# Fitting a minibinder to a bacterial N-acetyltransferase

Our target is a bacterial N-acetyltransferase, or possibly one domain of it.

Target sequence: MEEAIIRPARESDLPQIHAIYNDAVLTTTATWDYEPWPWETRLAWWQEHEADPTCPVFVSEVAGDVAGFAYLSWFRSKIGYRFTREDTIYIDPAYQGKGLARPLLSRAVETARADGMRAVLGVIEASNERSIRLHKGLGFVETARLPATGFKFGRWLDCVYLQLLFPEPGA

Starting binder, 76 residues: MEPRYTPAEYLALLEEAVRDYDAVSRRYAERQKRPVGSEEERRRREEEDARDEAAIRAAKARINQLYREYREAKRQ

The predicted pose of the binder on its target:
Amino acid sequence: MEEAIIRPARESDLPQIHAIYNDAVLTTTATWDYEPWPWETRLAWWQEHEADPTCPVFVSEVAGDVAGFAYLSWFRSKIGYRFTREDTIYIDPAYQGKGLARPLLSRAVETARADGMRAVLGVIEASNERSIRLHKGLGFVETARLPATGFKFGRWLDCVYLQLLFPEPGA
Amino acid sequence: MEPRYTPAEYLALLEEAVRDYDAVSRRYAERQKRPVGSEEERRRREEEDARDEAAIRAAKARINQLYREYREAKRQ
């Protein structure tokens, strides 16, 4: 059975989530962190998500492994942003190119829709064409492109904002 | 296939494996922040990088193996 199971994350998934993210820190511009997260930071992150049911974490499980994870966060902390979430998604390189990302991101997006959010934003480094295409395939639209807002691996990085805007309730 | 440890023991082993992974990955990340001046220094850094990259891969593989065994033990 090679089919992926998409489910809410459990605390026991955190060692694999941790390694997926920290590998991305070391080798990609998918995150602009320079330092792998300490384990205590991962635990604090988990507790924050656990405490907020509108910011869930999902995993894609394949053959007993966590193959990827996705989650929602507040876009910005001020209360006026309470109807806007940002998505984050990582797929372990060993599982990339197998169609796992779309169902996983779709689960996070549908949760935001069901929770009454107005919008979900993806904030993506401009050379990450795979992630941009993934988001566009789910109906996200590029709404901003900010040149030279990051720096990593000796080069300047552009930031692309992709937005999925849900219909207003009752409109 | 009988698990070698209890679920609680596997959780402790996983935390230890995570700390081992963190130590190597942090050392690797810190080295990347420093500029490289001479050709000799660049060659030495390449050797250190290769060693740490292999150790990171091994540490990740250990986390993954312990996780799979933990899940089997949880089924018991």

The site centers on a target helix running from Ser12 to Leu26. Nearby lie Pro36, Trp39 and an acidic rim that includes Glu35, Glu61, Asp65 and Asp92. The binder lays two helices across this surface.

Every structure and outcome we will see is computed, with no binding measured. Each variant is made from the best design so far, the parent, and compared with it.

## 1. Ser25 to Ala

We begin on the binder's first helix, where Ser25 grazes target Leu26 and Pro36. Changing it to Ala is predicted to benefit binding.

Ala25 packs on Pro36, probably because a methyl suits that nonpolar ring better than a hydroxyl does. Three supporting contacts also appear: binder Glu15 packs on target Trp39, binder Val18 packs on target His18, and binder Asp22 hydrogen-bonds to target Asn22. We carry Ala25 forward.

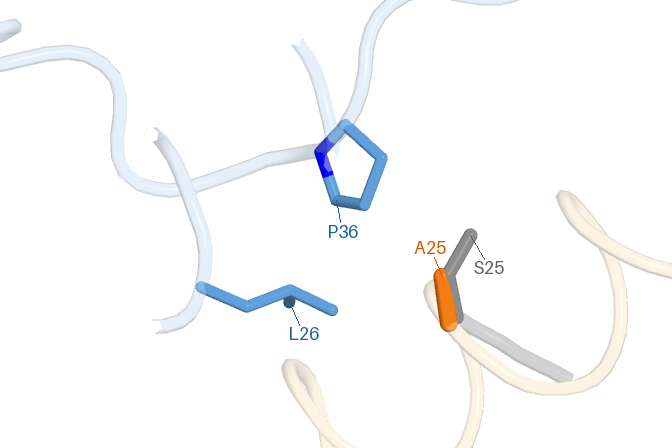
Ser25 to Ala beside target Leu26 and Pro36, with the old side chain gray, the new one orange and target residues blue. Each close-up shows one of several predicted models, with close polar atoms joined by dashes; the discussion ignores those that don't recur across predictions.

## 2. Tyr67 to Phe

On the second helix, Tyr67 hydrogen-bonds to target Asp13 and packs on Gln16, Gly64 and Val66. With Phe here, the modelled complex appears far less stable than the parent's.

No reliable pose emerges. Phe lacks the hydroxyl, so this parent may depend on the bond to Asp13, though we cannot check that without a pose.

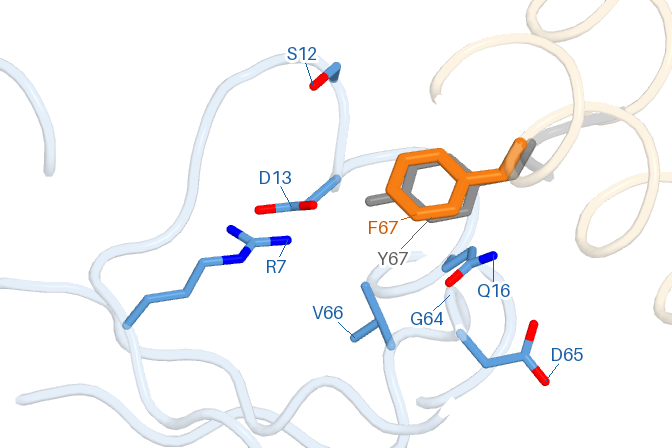
Tyr67 to Phe, with target residues including Asp13, Gln16, Gly64 and Val66.

## 3. Leu14 to Val and Glu30 to Asp

Here two side chains get shorter. Leu14 packs on target Pro15, and Glu30 sits near the like-charged target Glu35. The prediction for the pair is a large loss of affinity.

Val14 and Asp30 keep those same neighbors, but the three supporting contacts that came with Ala25 vanish. Val and Asp both favor helices less than the residues they replace, which could matter, but we cannot blame either alone.

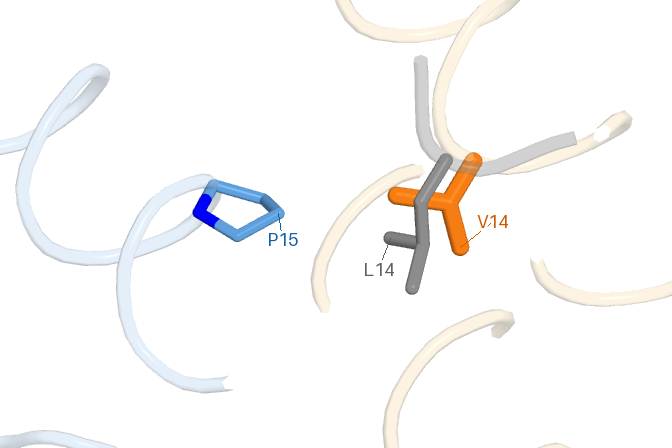
Leu14 to Val beside target Pro15.

## 4. Tyr21 to Gln

Tyr21 packs on target Ala19 and Asn22 and hydrogen-bonds to the backbone of Asp23. Set against the parent, the Gln variant comes out far behind in predicted affinity.

Gln21 keeps only the Ala19 contact, while the second helix's contacts shift a little. A flexible amide apparently cannot replace a ring that both covers the target helix and positions a hydroxyl.

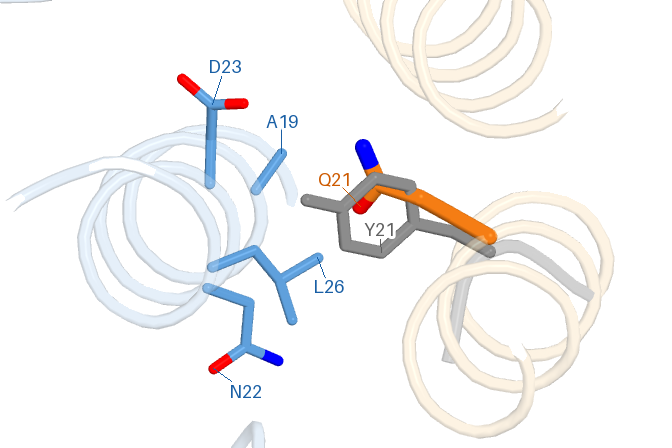
Tyr21 to Gln, with target Ala19, Asn22, Asp23 and Leu26.

## 5. Ile63 to Arg

Now take Ile63, which packs on target Pro15, and make it Arg. In computed binding, the advantage goes to the parent by a wide margin.

The variant finds no dependable pose. Most likely, a long, charged side chain fits poorly into the nonpolar cluster around Pro15.

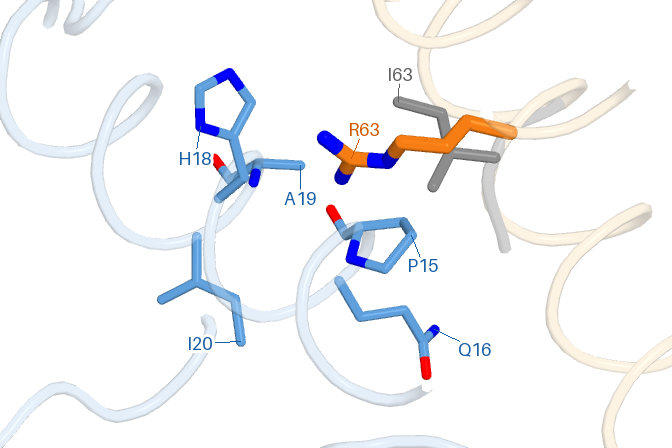
Ile63 to Arg, laid onto the parent's pose, with target Pro15, Gln16, His18, Ala19 and Ile20.

## 6. Arg19 to Met

Arg19 forms a salt bridge with target Glu40. For predicted binding, changing it to Met is roughly neutral.

Met19 gives up the bridge and packs on target Trp39. Either the two contacts are worth about the same, or neither matters much. We keep Arg19.

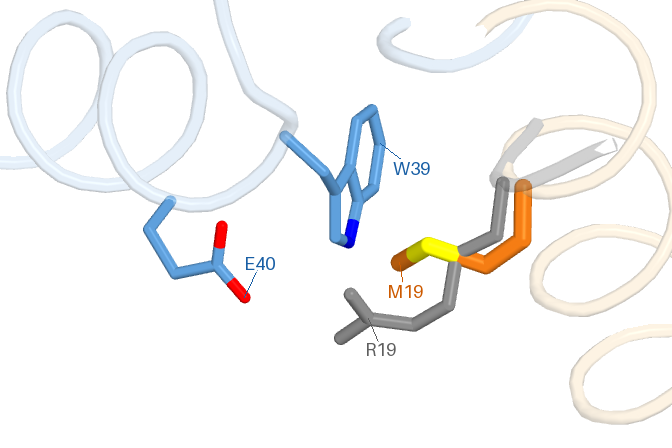
Arg19 to Met beside target Trp39 and Glu40.

## 7. Glu15 to Asp

Binder Glu15 packs on target Trp39, and Asp offers the same charge with one carbon fewer. Carrying this edit, the complex appears much less stable in the model.

Asp15 hardly reaches Trp39, and the supporting contacts with target His18 and Asn22 go too. Length seems to matter, since Glu can lay its methylenes against the indole.

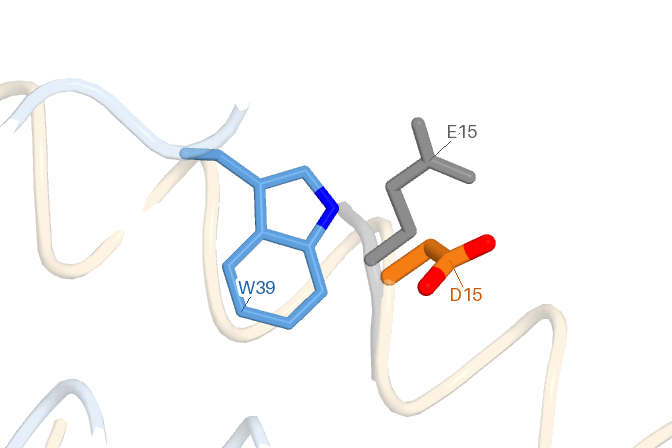
Glu15 to Asp beside target Trp39.

## 8. Tyr67 to Glu

We return to Tyr67, bonded to target Asp13 and resting on Gln16, Gly64 and Val66, and try Glu. The predicted outcome is a loss of affinity.

Glu67 packs on target Pro15 and Gln16, while binder Arg71 picks up Asp13, Gln16 and the Gly64 backbone. The first helix loses its three supporting contacts. The new polar links apparently do not make up for that and the missing ring.

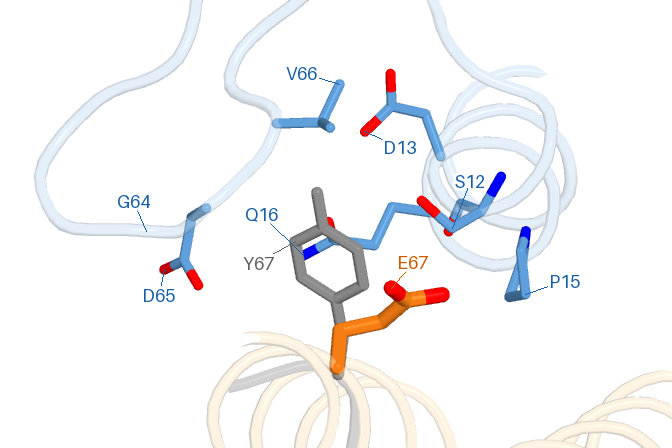
Tyr67 to Glu, with target residues including Asp13, Pro15, Gln16 and Gly64.

## 9. Ile56 to Met and Arg68 to Ile

Ile56 brushes target Asp23 and Leu26, while Arg68 forms a salt bridge with target Asp65. With Met and Ile in their places, expected affinity falls far behind the parent's.

We get no trustworthy pose. Losing the bridge to Asp65 is a plausible cause, but Met56 could also be responsible.

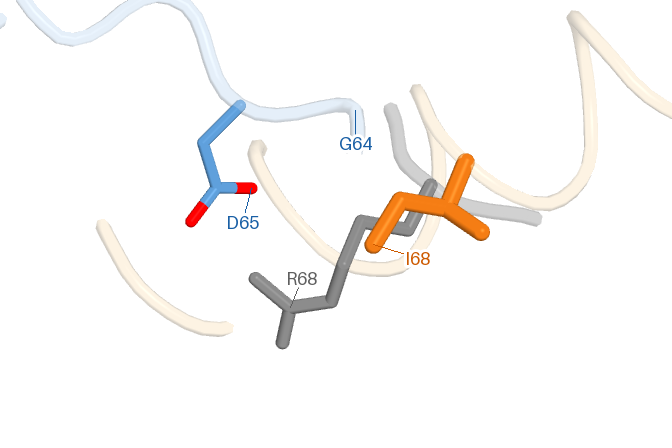
Arg68 to Ile beside target Gly64 and Asp65.

## 10. Arg19 to Trp

Next, Arg19, the partner of target Glu40, becomes Trp. Variant against parent, predicted binding is about a tie.

Trp19 only skims target Trp39. Losing the bridge with little in return costs almost nothing, suggesting that this position contributes little. Arg19 stays.

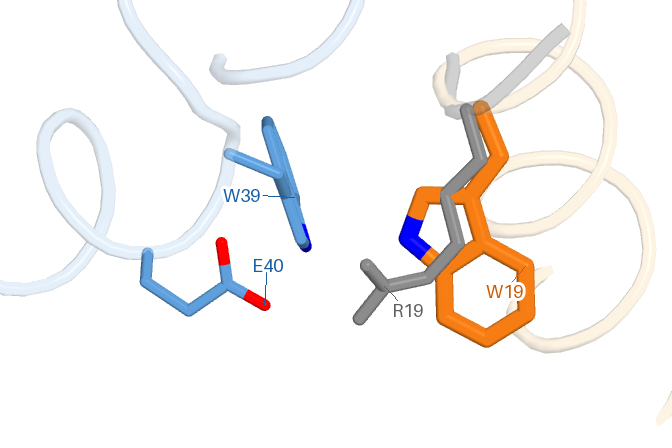
Arg19 to Trp beside target Trp39 and Glu40.

## 11. Arg26 to Phe and Asn64 to Lys

Arg26 lightly touches the target loop from Glu35 to Pro38, and Asn64 hydrogen-bonds to target Gln16. Changing them to Phe and Lys is beneficial for computed binding.

Lys64 forms a salt bridge with target Asp92, Phe26 grazes Pro36, and binder Tyr67 shifts its packing from target Val66 to Ser12. A positive charge should suit the acidic rim, and a ring the proline-rich loop, but we cannot divide the credit. Both edits join the parent.

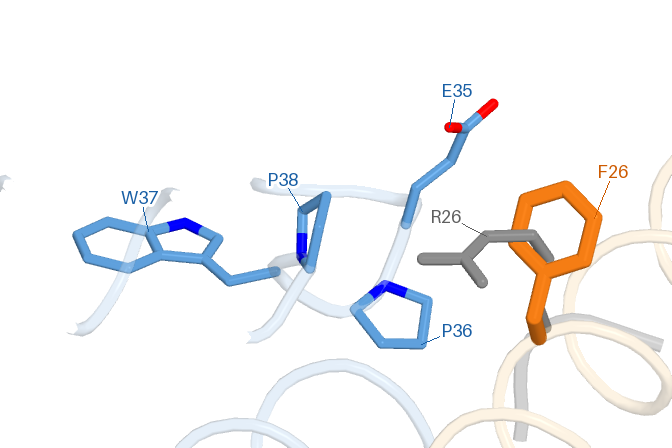
Arg26 to Phe, with target Glu35, Pro36, Trp37 and Pro38.

## 12. Lys74 to Glu

Lys74, near the binder's C-terminus, has no lasting contact with the target. With Glu there, the predicted complex appears more stable than the parent's.

Glu74 makes no lasting contact either, so the contacts do not explain the result. We carry it forward.

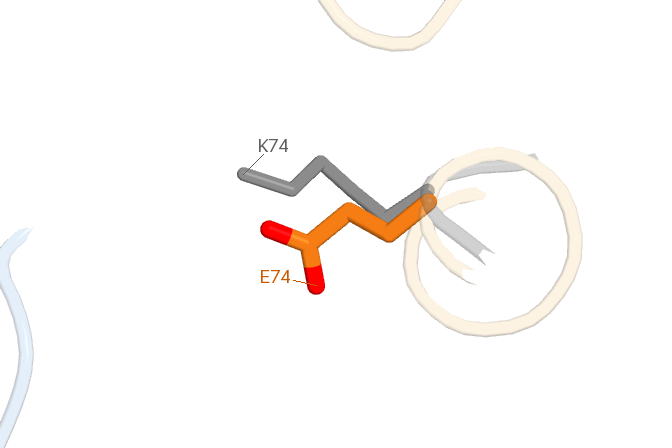
Lys74 to Glu, with no target residue close enough to draw.

## 13. Val18 to Ala

Binder Val18 packs on target Pro15, His18 and Trp39. Trim it to Ala, and the model predicts a loss of affinity.

Ala18 keeps Pro15 and Trp39 but loses His18. Binder Arg19 and Asp22 gain contacts with Trp39, yet these apparently do not replace the space that Val's methyls fill.

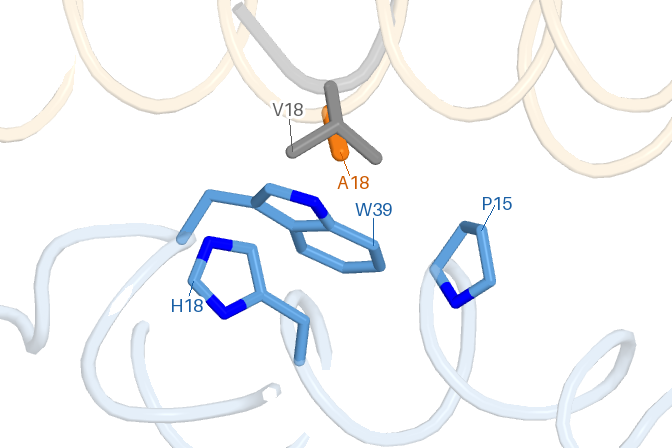
Val18 to Ala among target Pro15, His18 and Trp39.

## 14. Glu53 to Arg and Tyr67 to Phe

Glu53 has no persistent target contact. In this parent, Tyr67 hydrogen-bonds to target Arg7 and Asp13 and packs on Ser12, Gln16 and Gly64. With Arg53 and Phe67, predicted affinity comes out about even.

Phe67 loses both hydrogen bonds but keeps the packing, and Arg53 finds no steady partner. Compare variant 2: the hydroxyl's value seems to depend on context. Either Arg53 or the edits adopted since then may cushion its loss. The parent stays.

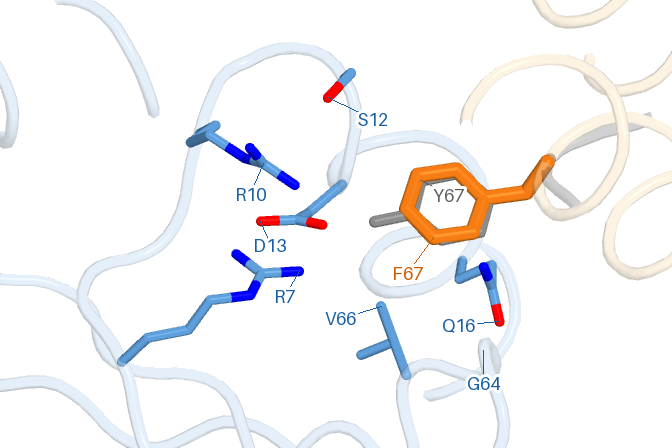
Tyr67 to Phe, with target residues including Arg7, Ser12, Asp13, Gln16 and Gly64.

## 15. Tyr21 to Lys

Tyr21 now packs on target Ala19 and Asn22 and hydrogen-bonds to the Ala19 backbone and to Asp23, both backbone and side chain. Against the Lys variant, the parent holds a large advantage in predicted binding.

Lys21 keeps the Ala19 packing and forms a salt bridge with Asp23, but binder Phe26 and Ala29 lose their packing on the target loop around Pro36. As with Gln, a flexible chain seems a poor substitute for the ring, even with a complementary charge.

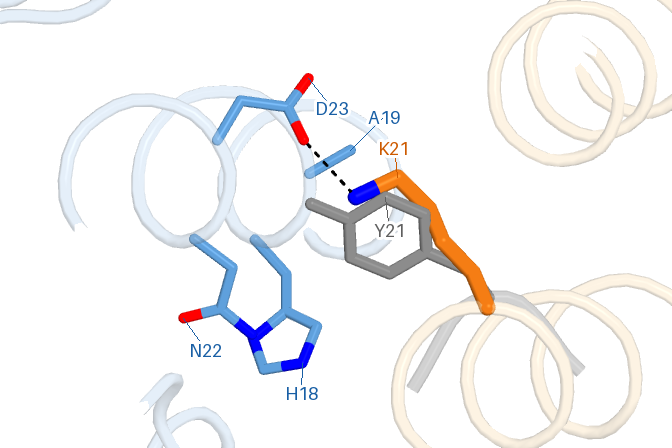
Tyr21 to Lys, with target His18, Ala19, Asn22 and Asp23.

## The best design

The best design comes from variant 12 and combines Ser25 to Ala, Arg26 to Phe, Asn64 to Lys and Lys74 to Glu. It is predicted to bind far better than the start, with a confidently modelled interface in which Phe26 packs on target Pro36, Trp37 and Pro38.

Final sequence: MEPRYTPAEYLALLEEAVRDYDAVAFRYAERQKRPVGSEEERRRREEEDARDEAAIRAAKARIKQLYREYREAERQ

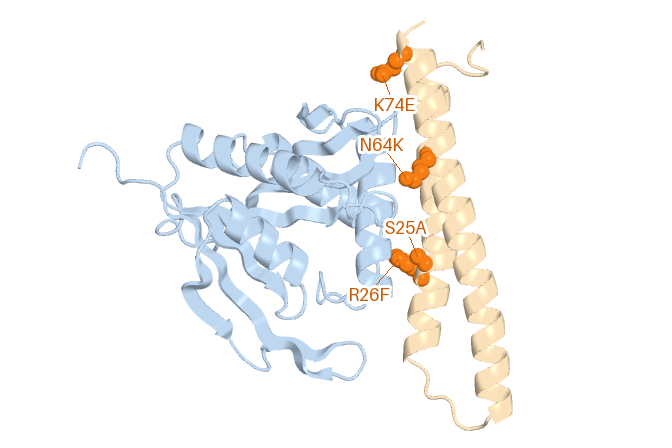
The final complex, with the target pale blue, the binder pale orange and side chains that differ from the start as orange spheres.

## What this target wants

The predictions favor a nonpolar center: binder Leu14, Val18 and Ile63 around target Pro15, with Glu15 long enough to reach target Trp39. They favor Tyr at binder position 21 and an aromatic ring at 67, where Tyr is the safer choice. Against the target's Pro36 loop, they favor a small Ala25, and the best design adds Phe26.

Around the edge, the favored design pairs binder Lys33, Lys60, Lys64, Arg68 and Arg71 with target Glu35, Asp23, Asp92, Asp65 and Glu61, respectively, though none of these bridges is tested alone. Binder position 19 looks tolerant, and Glu74 helps for no visible reason.

The predictions argue against shortening binder Glu15 or Val18, putting a long charged residue at 63, or trading either interface ring at 21 or 67 for a flexible polar chain, even when a new salt bridge comes with it.